Side-chain recognition between a minibinder and a VRR-NUC domain-containing protein

The target was a VRR-NUC domain-containing protein from Eubacteriales, or possibly one domain of it. Its site combined hydrophobic and aromatic side chains on strands and loops with charged residues on flanking helices and an acidic C-terminal tail.

Target sequence: MRESELEKKFRLMVRARGGKAYKFVSPGNDGVPDRIVVLPGGRIGFVELKQKGEKPRKLQQYRMRELEALGCLTAVVDGPESAQEAIARIQTQEVENG

Starting sequence of the 90-residue helical binder: GREERIRREAAEEFSELPDDTLRRAVRRLVRQHDRGQRAGNRDMVGDDSFLYLAFFRAVNEEAAERHRPRMRNMSAEELLEAYAEVEAAR

Modelled complex:
């Protein structure tokens, strides 16, 4: 599956769960994950989309580690199965309260 | 053109979540930002991701840009207050 087709399918899977997979940008921080996923309850995951069998580059791995150090959930999605697993991990977070 | 289509799709995507979900997401991001600041780490959940989620809602892009220059140095409380101002202004 091409990355663009995976991206569209992933966005639809997230939308089916009541969420959104926004494009994530952070100027000055090249290599950040491709998407920030927001699910009901303020649940958040940062997702790197890759073609099947591809791995994050070194800089992307570093950026995911930085996010994890802040307590953020990160995931690599390279197909429908990893997409489902990533969404499930995000869904298990506690609801964020004020 | 292509740029216009991309921008329109992004705006539609952001405008579809309930306000309560977005507010909770903003609070989570602010808490994670504050954790990084207290630990002395560089801020990965920075101005643009916070602006992108909180302020890119189609109602108040101008207000979001007004807050962006100061967000790097804002406390968690100040960031939540800035978000509340943008939310109220839409």
């Amino acid at each position: 599956m091409r990355e663009s087709e995976l991206e569209k399918k992933f966005r639809l899977m997230v939308r089916a769960r009541g969420g959104k997979a926004y494009k994530f940008v952070s100027p000055g921080n090249d290599g950040v994950p491709d998407r920030i996923v927001v699910l009901p309850g303020g649940r958040i995951g940062f997702v790197e989309l890759k073609q099947k069998g591809e791995k994050p580059r070194k800089l992307q791995q570093y950026r995911m580690r930085e996010l994890e150090a802040l307590g953020c959930l990160t995931a690599v999605v390279d197909g429908p199965e990893s997409a489902q697993e990533a969404i499930a991990r995000i869904q298990t977070q506690e609801v964020e309260n004020g | 053109g292509r740029e216009e289509r991309i921008r329109r799709e992004a705006a539609e995507e952001f405008s579809e979540l309930p306000d309560d979900t977005l507010r909770r997401a903003v609070r989570r991001l602010v808490r994670q930002h504050d954790r990084g600041q207290r630990a002395g780490n560089r801020d990965m959940v920075g101005d643009d991701s916070f602006l992108y989620l909180a302020f890119f809602r189609a109602v108040n892009e101008e207000a979001a840009e007004r807050h962006r220059p100061r967000m790097r140095n804002m406390s968690a409380e100040e960031l939540l207050e800035a978000y509340a101002e943008v939310e109220a202004a839409r």

Each design was made from, and compared with, the best sequence so far, called the parent sequence. All structures and changes in binding came from a model's predictions of the interface, not from measurement.

The first design, A25->I, was expected to bind less avidly than the parent sequence. In binder helix 2, A25 had rested against target I44. The variant could not be placed reliably, but a larger, branched side chain may have crowded this close approach.

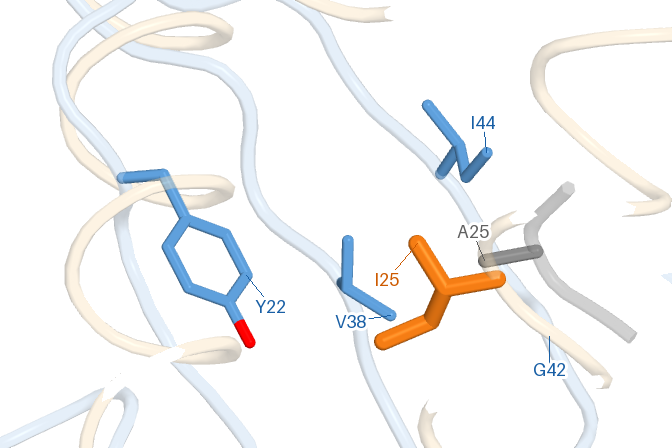
A25->I laid onto the earlier pose, with the old side chain gray, the new one orange, and target Y22, V38, G42 and I44 blue. Here and below, any dashes link polar atoms that lie close in one sampled model; the discussion ignores those that don't recur across predictions.

The predicted outcome for E16->M/L29->M, relative to the parent sequence, was a loss. E16 in binder helix 1 had formed salt bridges with target R15 and K20, while L29 in helix 2 touched target I44. Methionine cannot form those bridges, although with two replacements and no dependable structure the cause remained open.

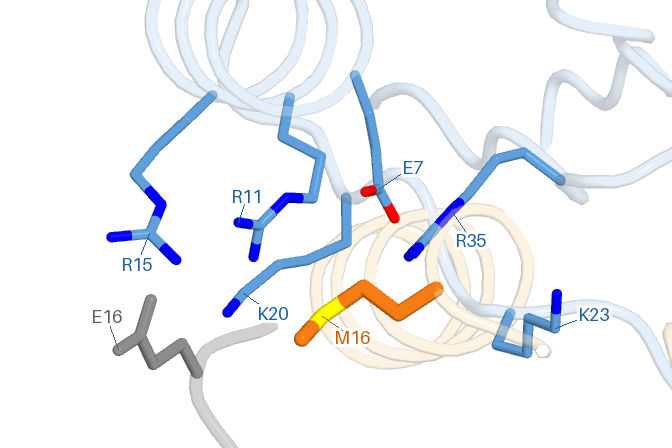
E16->M laid onto the earlier pose, near target R11, R15 and K20.

After E13->Y/M44->R, the binder was predicted to hold the target more loosely. Binder E13 had paired with target R35, and M44 in helix 3 had lain against target L67 and L70. The new arrangement was uncertain; removing an ion pair or putting a charge beside two leucines could each have been costly.

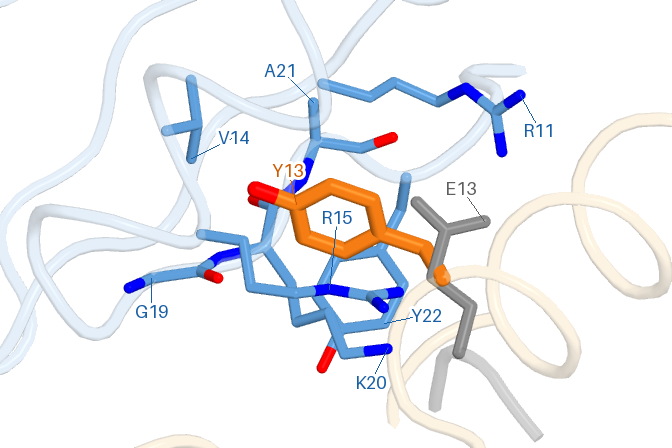
E13->Y laid onto the earlier pose, near target R11, R15, K20 and Y22.

For D47->Y, the computed verdict was improved binding, and this design became the parent sequence. Neither aspartate nor tyrosine at this helix 3 position kept a consistent contact with the target at this stage, so the contacts did not explain the gain.

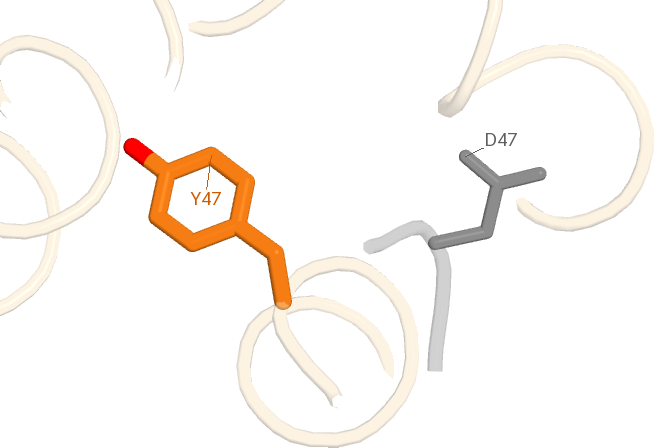
D47->Y, with the old binder laid onto the new pose and no target residue close enough to draw.

According to the model, A25->V likely diminished binding greatly, and no reliable complex emerged. Valine is only modestly larger than alanine, but it branches next to the backbone. It may have fitted poorly against target I44, and it is also less suited to a helix.

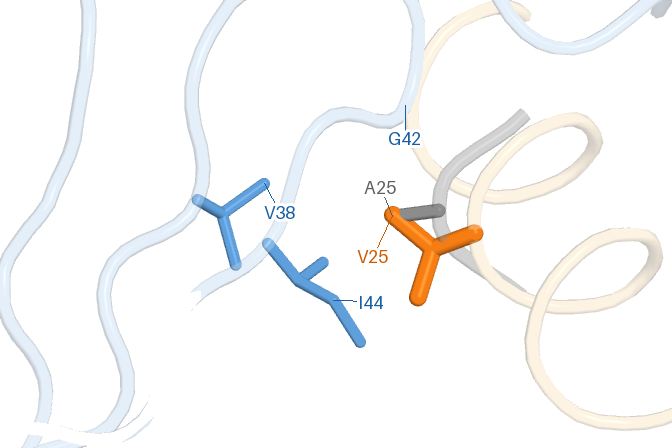
A25->V beside target V38, G42 and I44.

The binder with R28->Y was expected to bind far less avidly than the parent sequence. From helix 2, R28 had hydrogen-bonded to the backbone of target G42 and E94, leaned on target I44 and formed a salt bridge with target E96. Tyrosine's contacts could not be assigned, but it lacks the charge and multiple donors that this network presumably required.

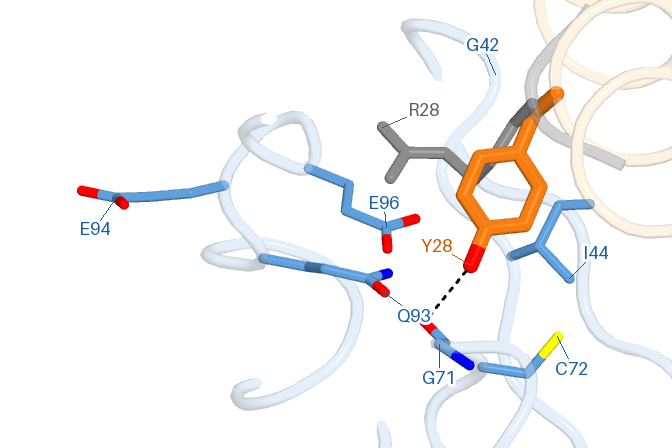
R28->Y among target G42, I44, E94 and E96.

Against the parent sequence, E16->Y/G46->Y came out as a predicted loss, with no trustworthy pose. The first replacement removed the acid that paired with target R15 and K20. The second put a large ring in helix 3, where the glycine backbone had hydrogen-bonded to target S26. Either lost attraction or crowding could have been responsible.

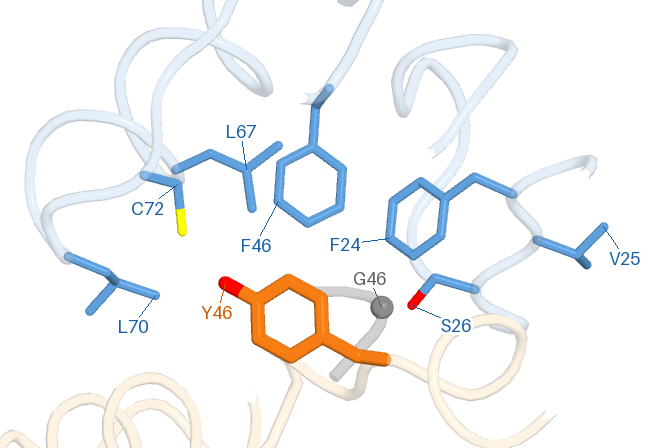
G46->Y near target F24, V25, S26 and F46.

With E16->Q/R28->Q, the modelled hold on the target was much looser, and the binder's position was unresolved. Glutamine can hydrogen-bond but is neutral, so it could replace neither the salt bridges from binder E16 to target R15 and K20 nor that from binder R28 to target E96. Polarity alone was apparently insufficient at one or both positions.

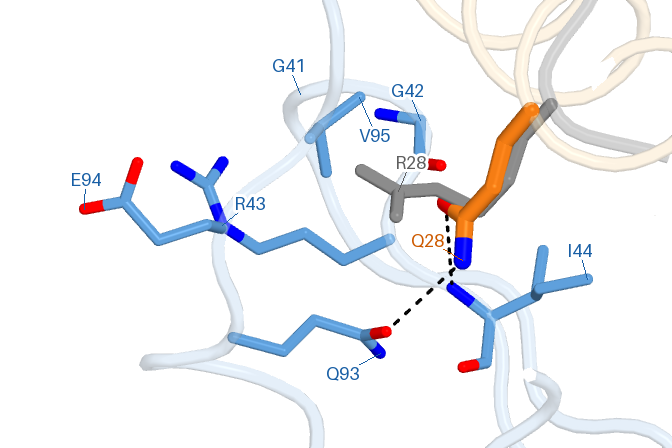
R28->Q near target G42, I44, Q93 and E94.

The net prediction for A25->H was much poorer binding, without a dependable structure. A polar ring had now joined two aliphatic side chains in faring worse than alanine. All three are larger, suggesting that space beside target I44 was the common constraint.

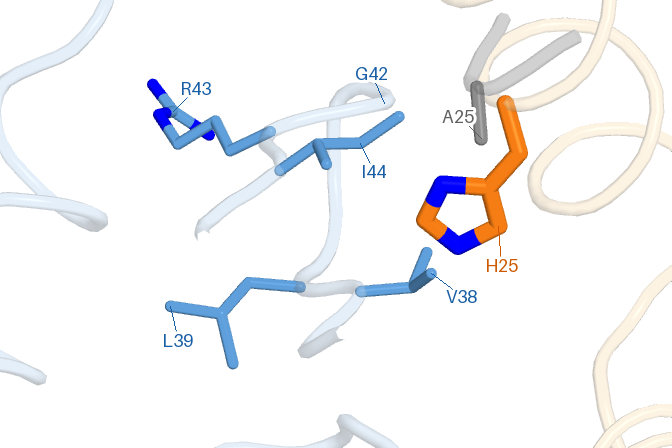
A25->H laid onto the earlier pose, beside target V38, G42, R43 and I44.

The model indicated that E16->K/R28->H likely weakened binding sharply. Lysine put a positive charge where binder E16 had faced target R15 and K20. Histidine, shorter than arginine and mostly neutral, was a poor candidate to link target G42, E94 and E96. Both explanations rested on the old contacts, since the new ones were uncertain.

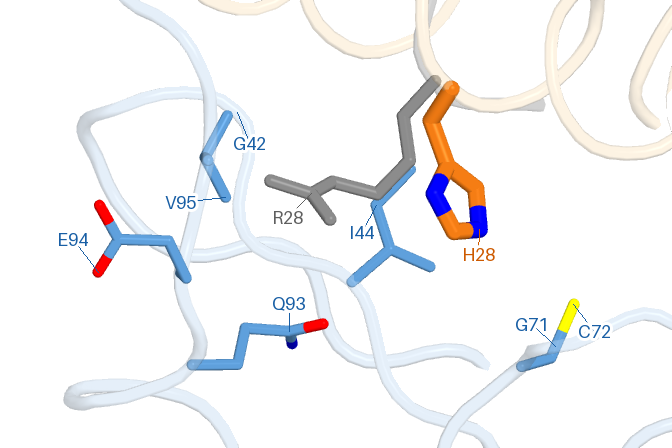
R28->H near target G42, I44, C72 and E94.

The design carrying L29->R/R68->D was expected to bind far less avidly and could not be positioned with confidence. Binder L29 had nestled against target I44 and F46, whereas R68 in helix 4 had no lasting target contact. Burying a charge at position 29 was the more obvious liability, though an indirect effect from helix 4 could not be excluded.

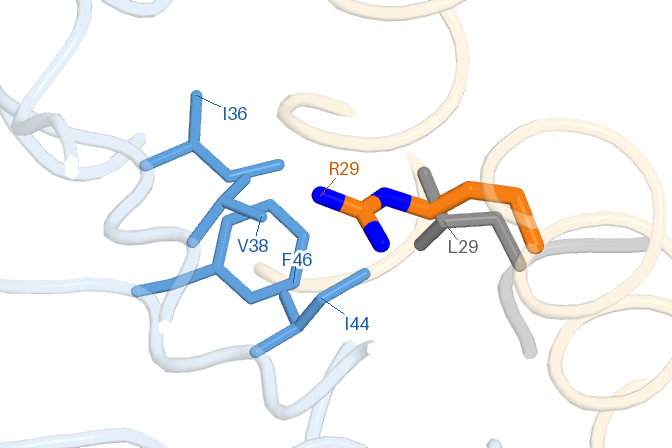
L29->R laid onto the earlier pose, facing target I36, V38, I44 and F46.

The computed outcome for D48->L/F50->L was a large gain, and both helix 3 replacements entered the parent sequence. Binder D48 had made no stable contact, but L48 reached target F46. Position 50 exchanged contact with target I36 for target F24. Nearby, binder N41 gained a hydrogen bond to target E66, while binder D43 formed a salt bridge with target R63 and binder M44 packed against that same arginine. Trading a carboxylate and a rigid ring for leucines may have let the helix settle onto the hydrophobic surface, but neither replacement was tested alone.

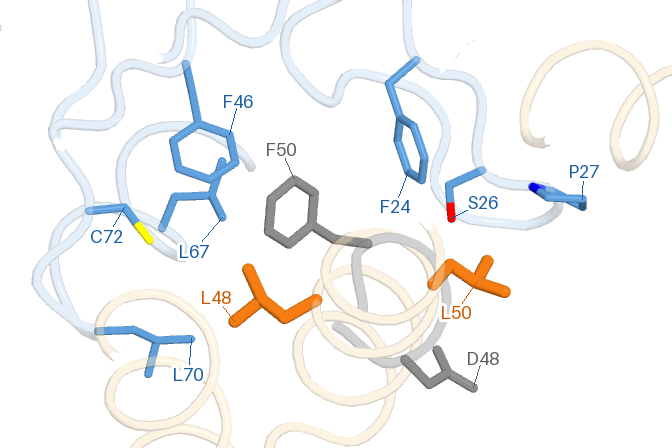
D48->L/F50->L, with the old binder laid onto the new pose, near target F24, S26, P27, F46 and L67.

After I6->E/L51->V, the binder was predicted to hold on about as tightly as the parent sequence, which was retained. In helix 1, I6 had packed against target V25, whereas glutamate only grazed target Y22 and V25. In helix 3, the shorter valine kept target F24 and I36 but lost target F46. These reductions in packing were either inexpensive or offset.

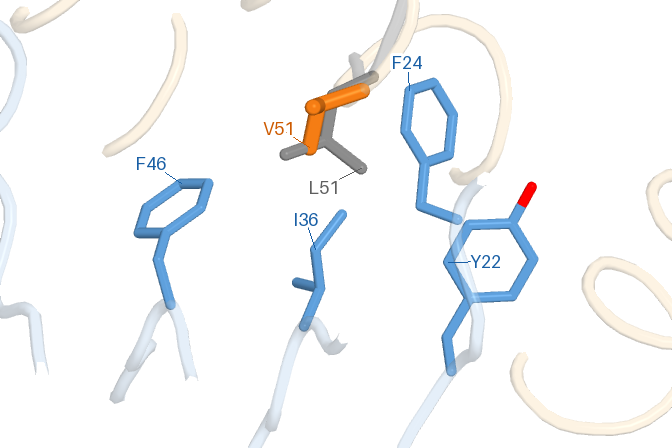
L51->V beside target Y22, F24, I36 and F46.

The verdict on L51->V/Y52->I was improved predicted binding, and the pair was carried forward. Valine again kept target F24 and I36 while giving up F46, and neither side chain at binder position 52 consistently met the target. In helix 1, I6 gained contact with target K23 and R7 hydrogen-bonded to the backbone of target V25, although F14 left target Y22 and R2 approached the like-charged target K23. The preceding design hinted at an indirect contribution from I52, but its own replacement at position 6 prevented a clean comparison.

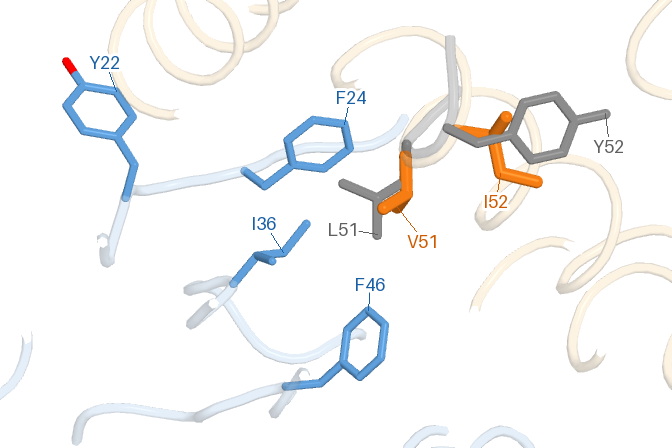
L51->V/Y52->I with target Y22, F24, I36 and F46.

By the model's account, I6->R/F14->D likely diminished binding. Binder I6 had lain against target K23 and V25, but arginine found no regular partner. Binder F14 had covered target K20, I36 and V38, whereas aspartate made only a backbone hydrogen bond to target K20. Lost nonpolar packing along helix 1 probably outweighed new contacts from binder E16 and L17 to target Y22.

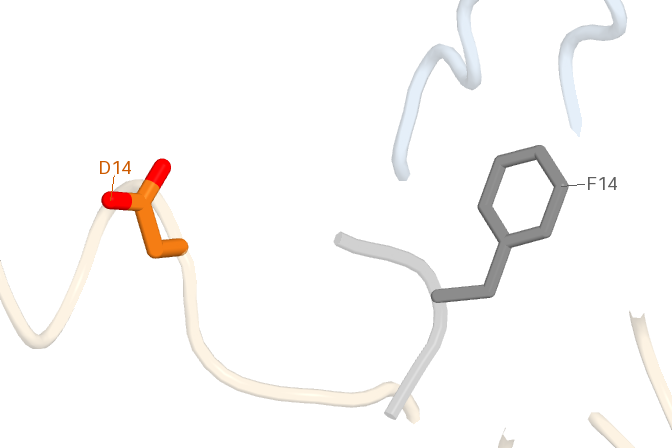
F14->D, with the old binder laid onto the new pose and no target residue near enough to draw.

The binder with A10->E/R28->I was expected to bind less avidly than the parent sequence. Position 10 in helix 1 kept target Y22 but lost target F24. Isoleucine at position 28 touched only target V95, surrendering arginine's hydrogen bonds and its salt bridge to target E96. This fitted an important role for R28, though the glutamate may have shared the cost.

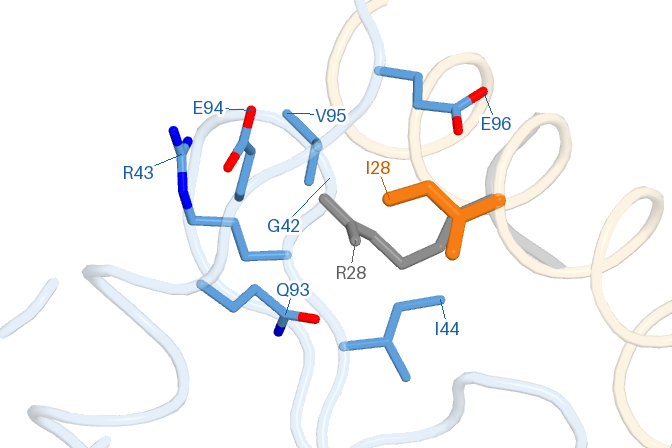
R28->I near target G42, I44, E94, V95 and E96.

Compared with the parent sequence, F14->L/L50->R was a predicted draw and was not kept. Leucine at position 14 touched target Y22 instead of target K20, I36 and V38. Arginine at position 50 preserved packing against target F24, S26 and P27 and added a hydrogen bond to the serine. Its long aliphatic stem plausibly stood in for leucine, although opposing effects of the two replacements may have cancelled.

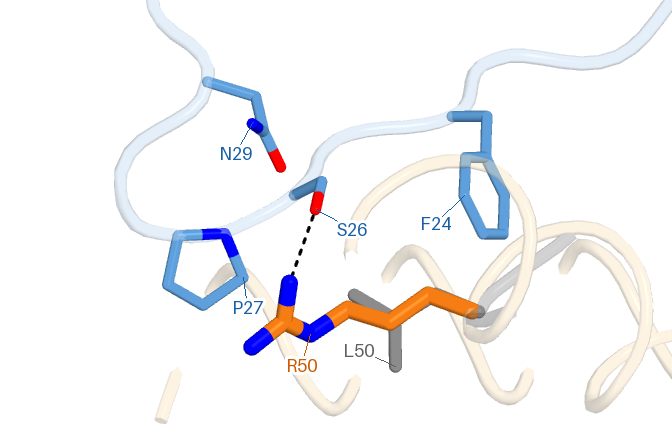
L50->R beside target F24, S26, P27 and N29.

After A54->I, the modelled grip was about as tight as before, and the parent sequence stood. Both side chains contacted target F24 from helix 3. Elsewhere, binder V51 gained target F46 while binder A10 lost target F24, among other exchanges. This position seemed to accommodate extra bulk without profiting from it.

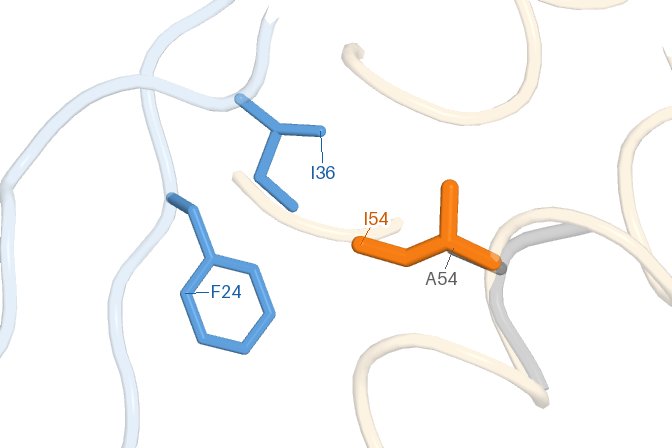
A54->I beside target F24 and I36.

For Q32->R/G36->A, the computed result was poorer binding. In helix 2, arginine preserved glutamine's hydrogen bond to the backbone of target G71 and its packing against target G71 and C72, adding contact with target L70 and a salt bridge to target E96. Alanine rested on target L70, which glycine had only brushed. These local gains did not explain the loss, but binder E3 and I6 parted from target V25 and K23, respectively, perhaps reflecting an unfavorable shift of helix 1.

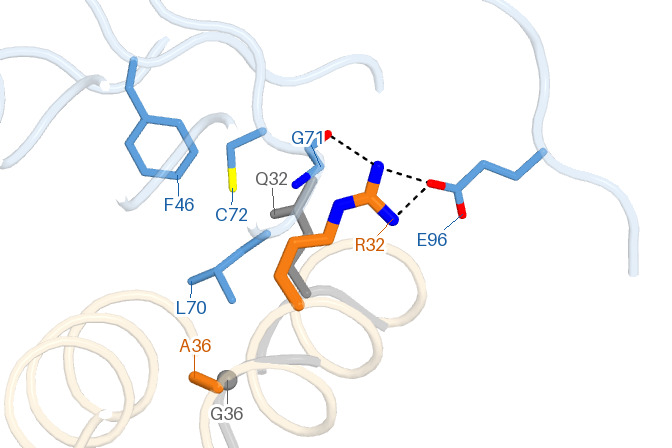
Q32->R/G36->A near target L70, G71, C72 and E96.

The best design overall carried D47->Y/D48->L/F50->L/L51->V/Y52->I, all in helix 3, and was predicted to bind far better than the starting design.

Final sequence: GREERIRREAAEEFSELPDDTLRRAVRRLVRQHDRGQRAGNRDMVGYLSLVILAFFRAVNEEAAERHRPRMRNMSAEELLEAYAEVEAAR

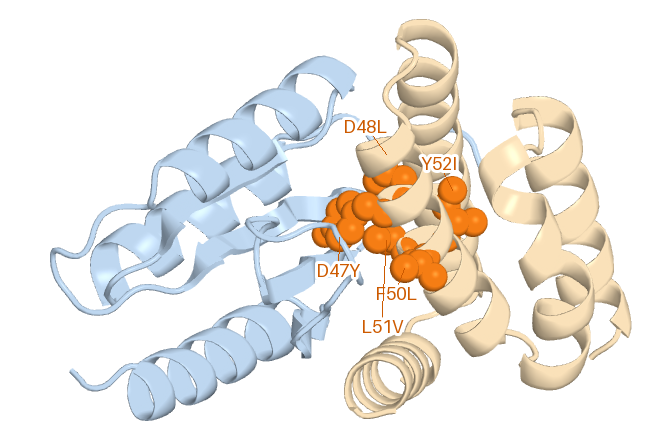
The whole final complex, with the target pale blue, the binder pale orange and side chains that differ from the start as orange spheres.

The predictions favored a largely hydrophobic helix 3. In the final complex, binder L50, V51 and A54 gathered around target F24, and binder M44 lay against target L67 and L70. Binder Y47, initially without a partner, now contacted target F24, S26, V32, F46 and L67. Binder L48 and I52 belonged to favorable pairs of replacements but were not among the final contacts.

On helix 2, the predictions favored a small alanine at position 25 beside target I44, arginine at 28 to engage the target backbone and E96, and, less certainly, leucine at 29. On helix 1, where the evidence came only from paired replacements, they favored acids at 13 and 16 facing target R11, R15 and K20, and a hydrophobic side chain at 14. The clearest things to avoid were enlarging A25 and replacing R28. Designs that placed a charge at binder position 14 or 29, or removed the acid at 16, were also predicted to bind less well.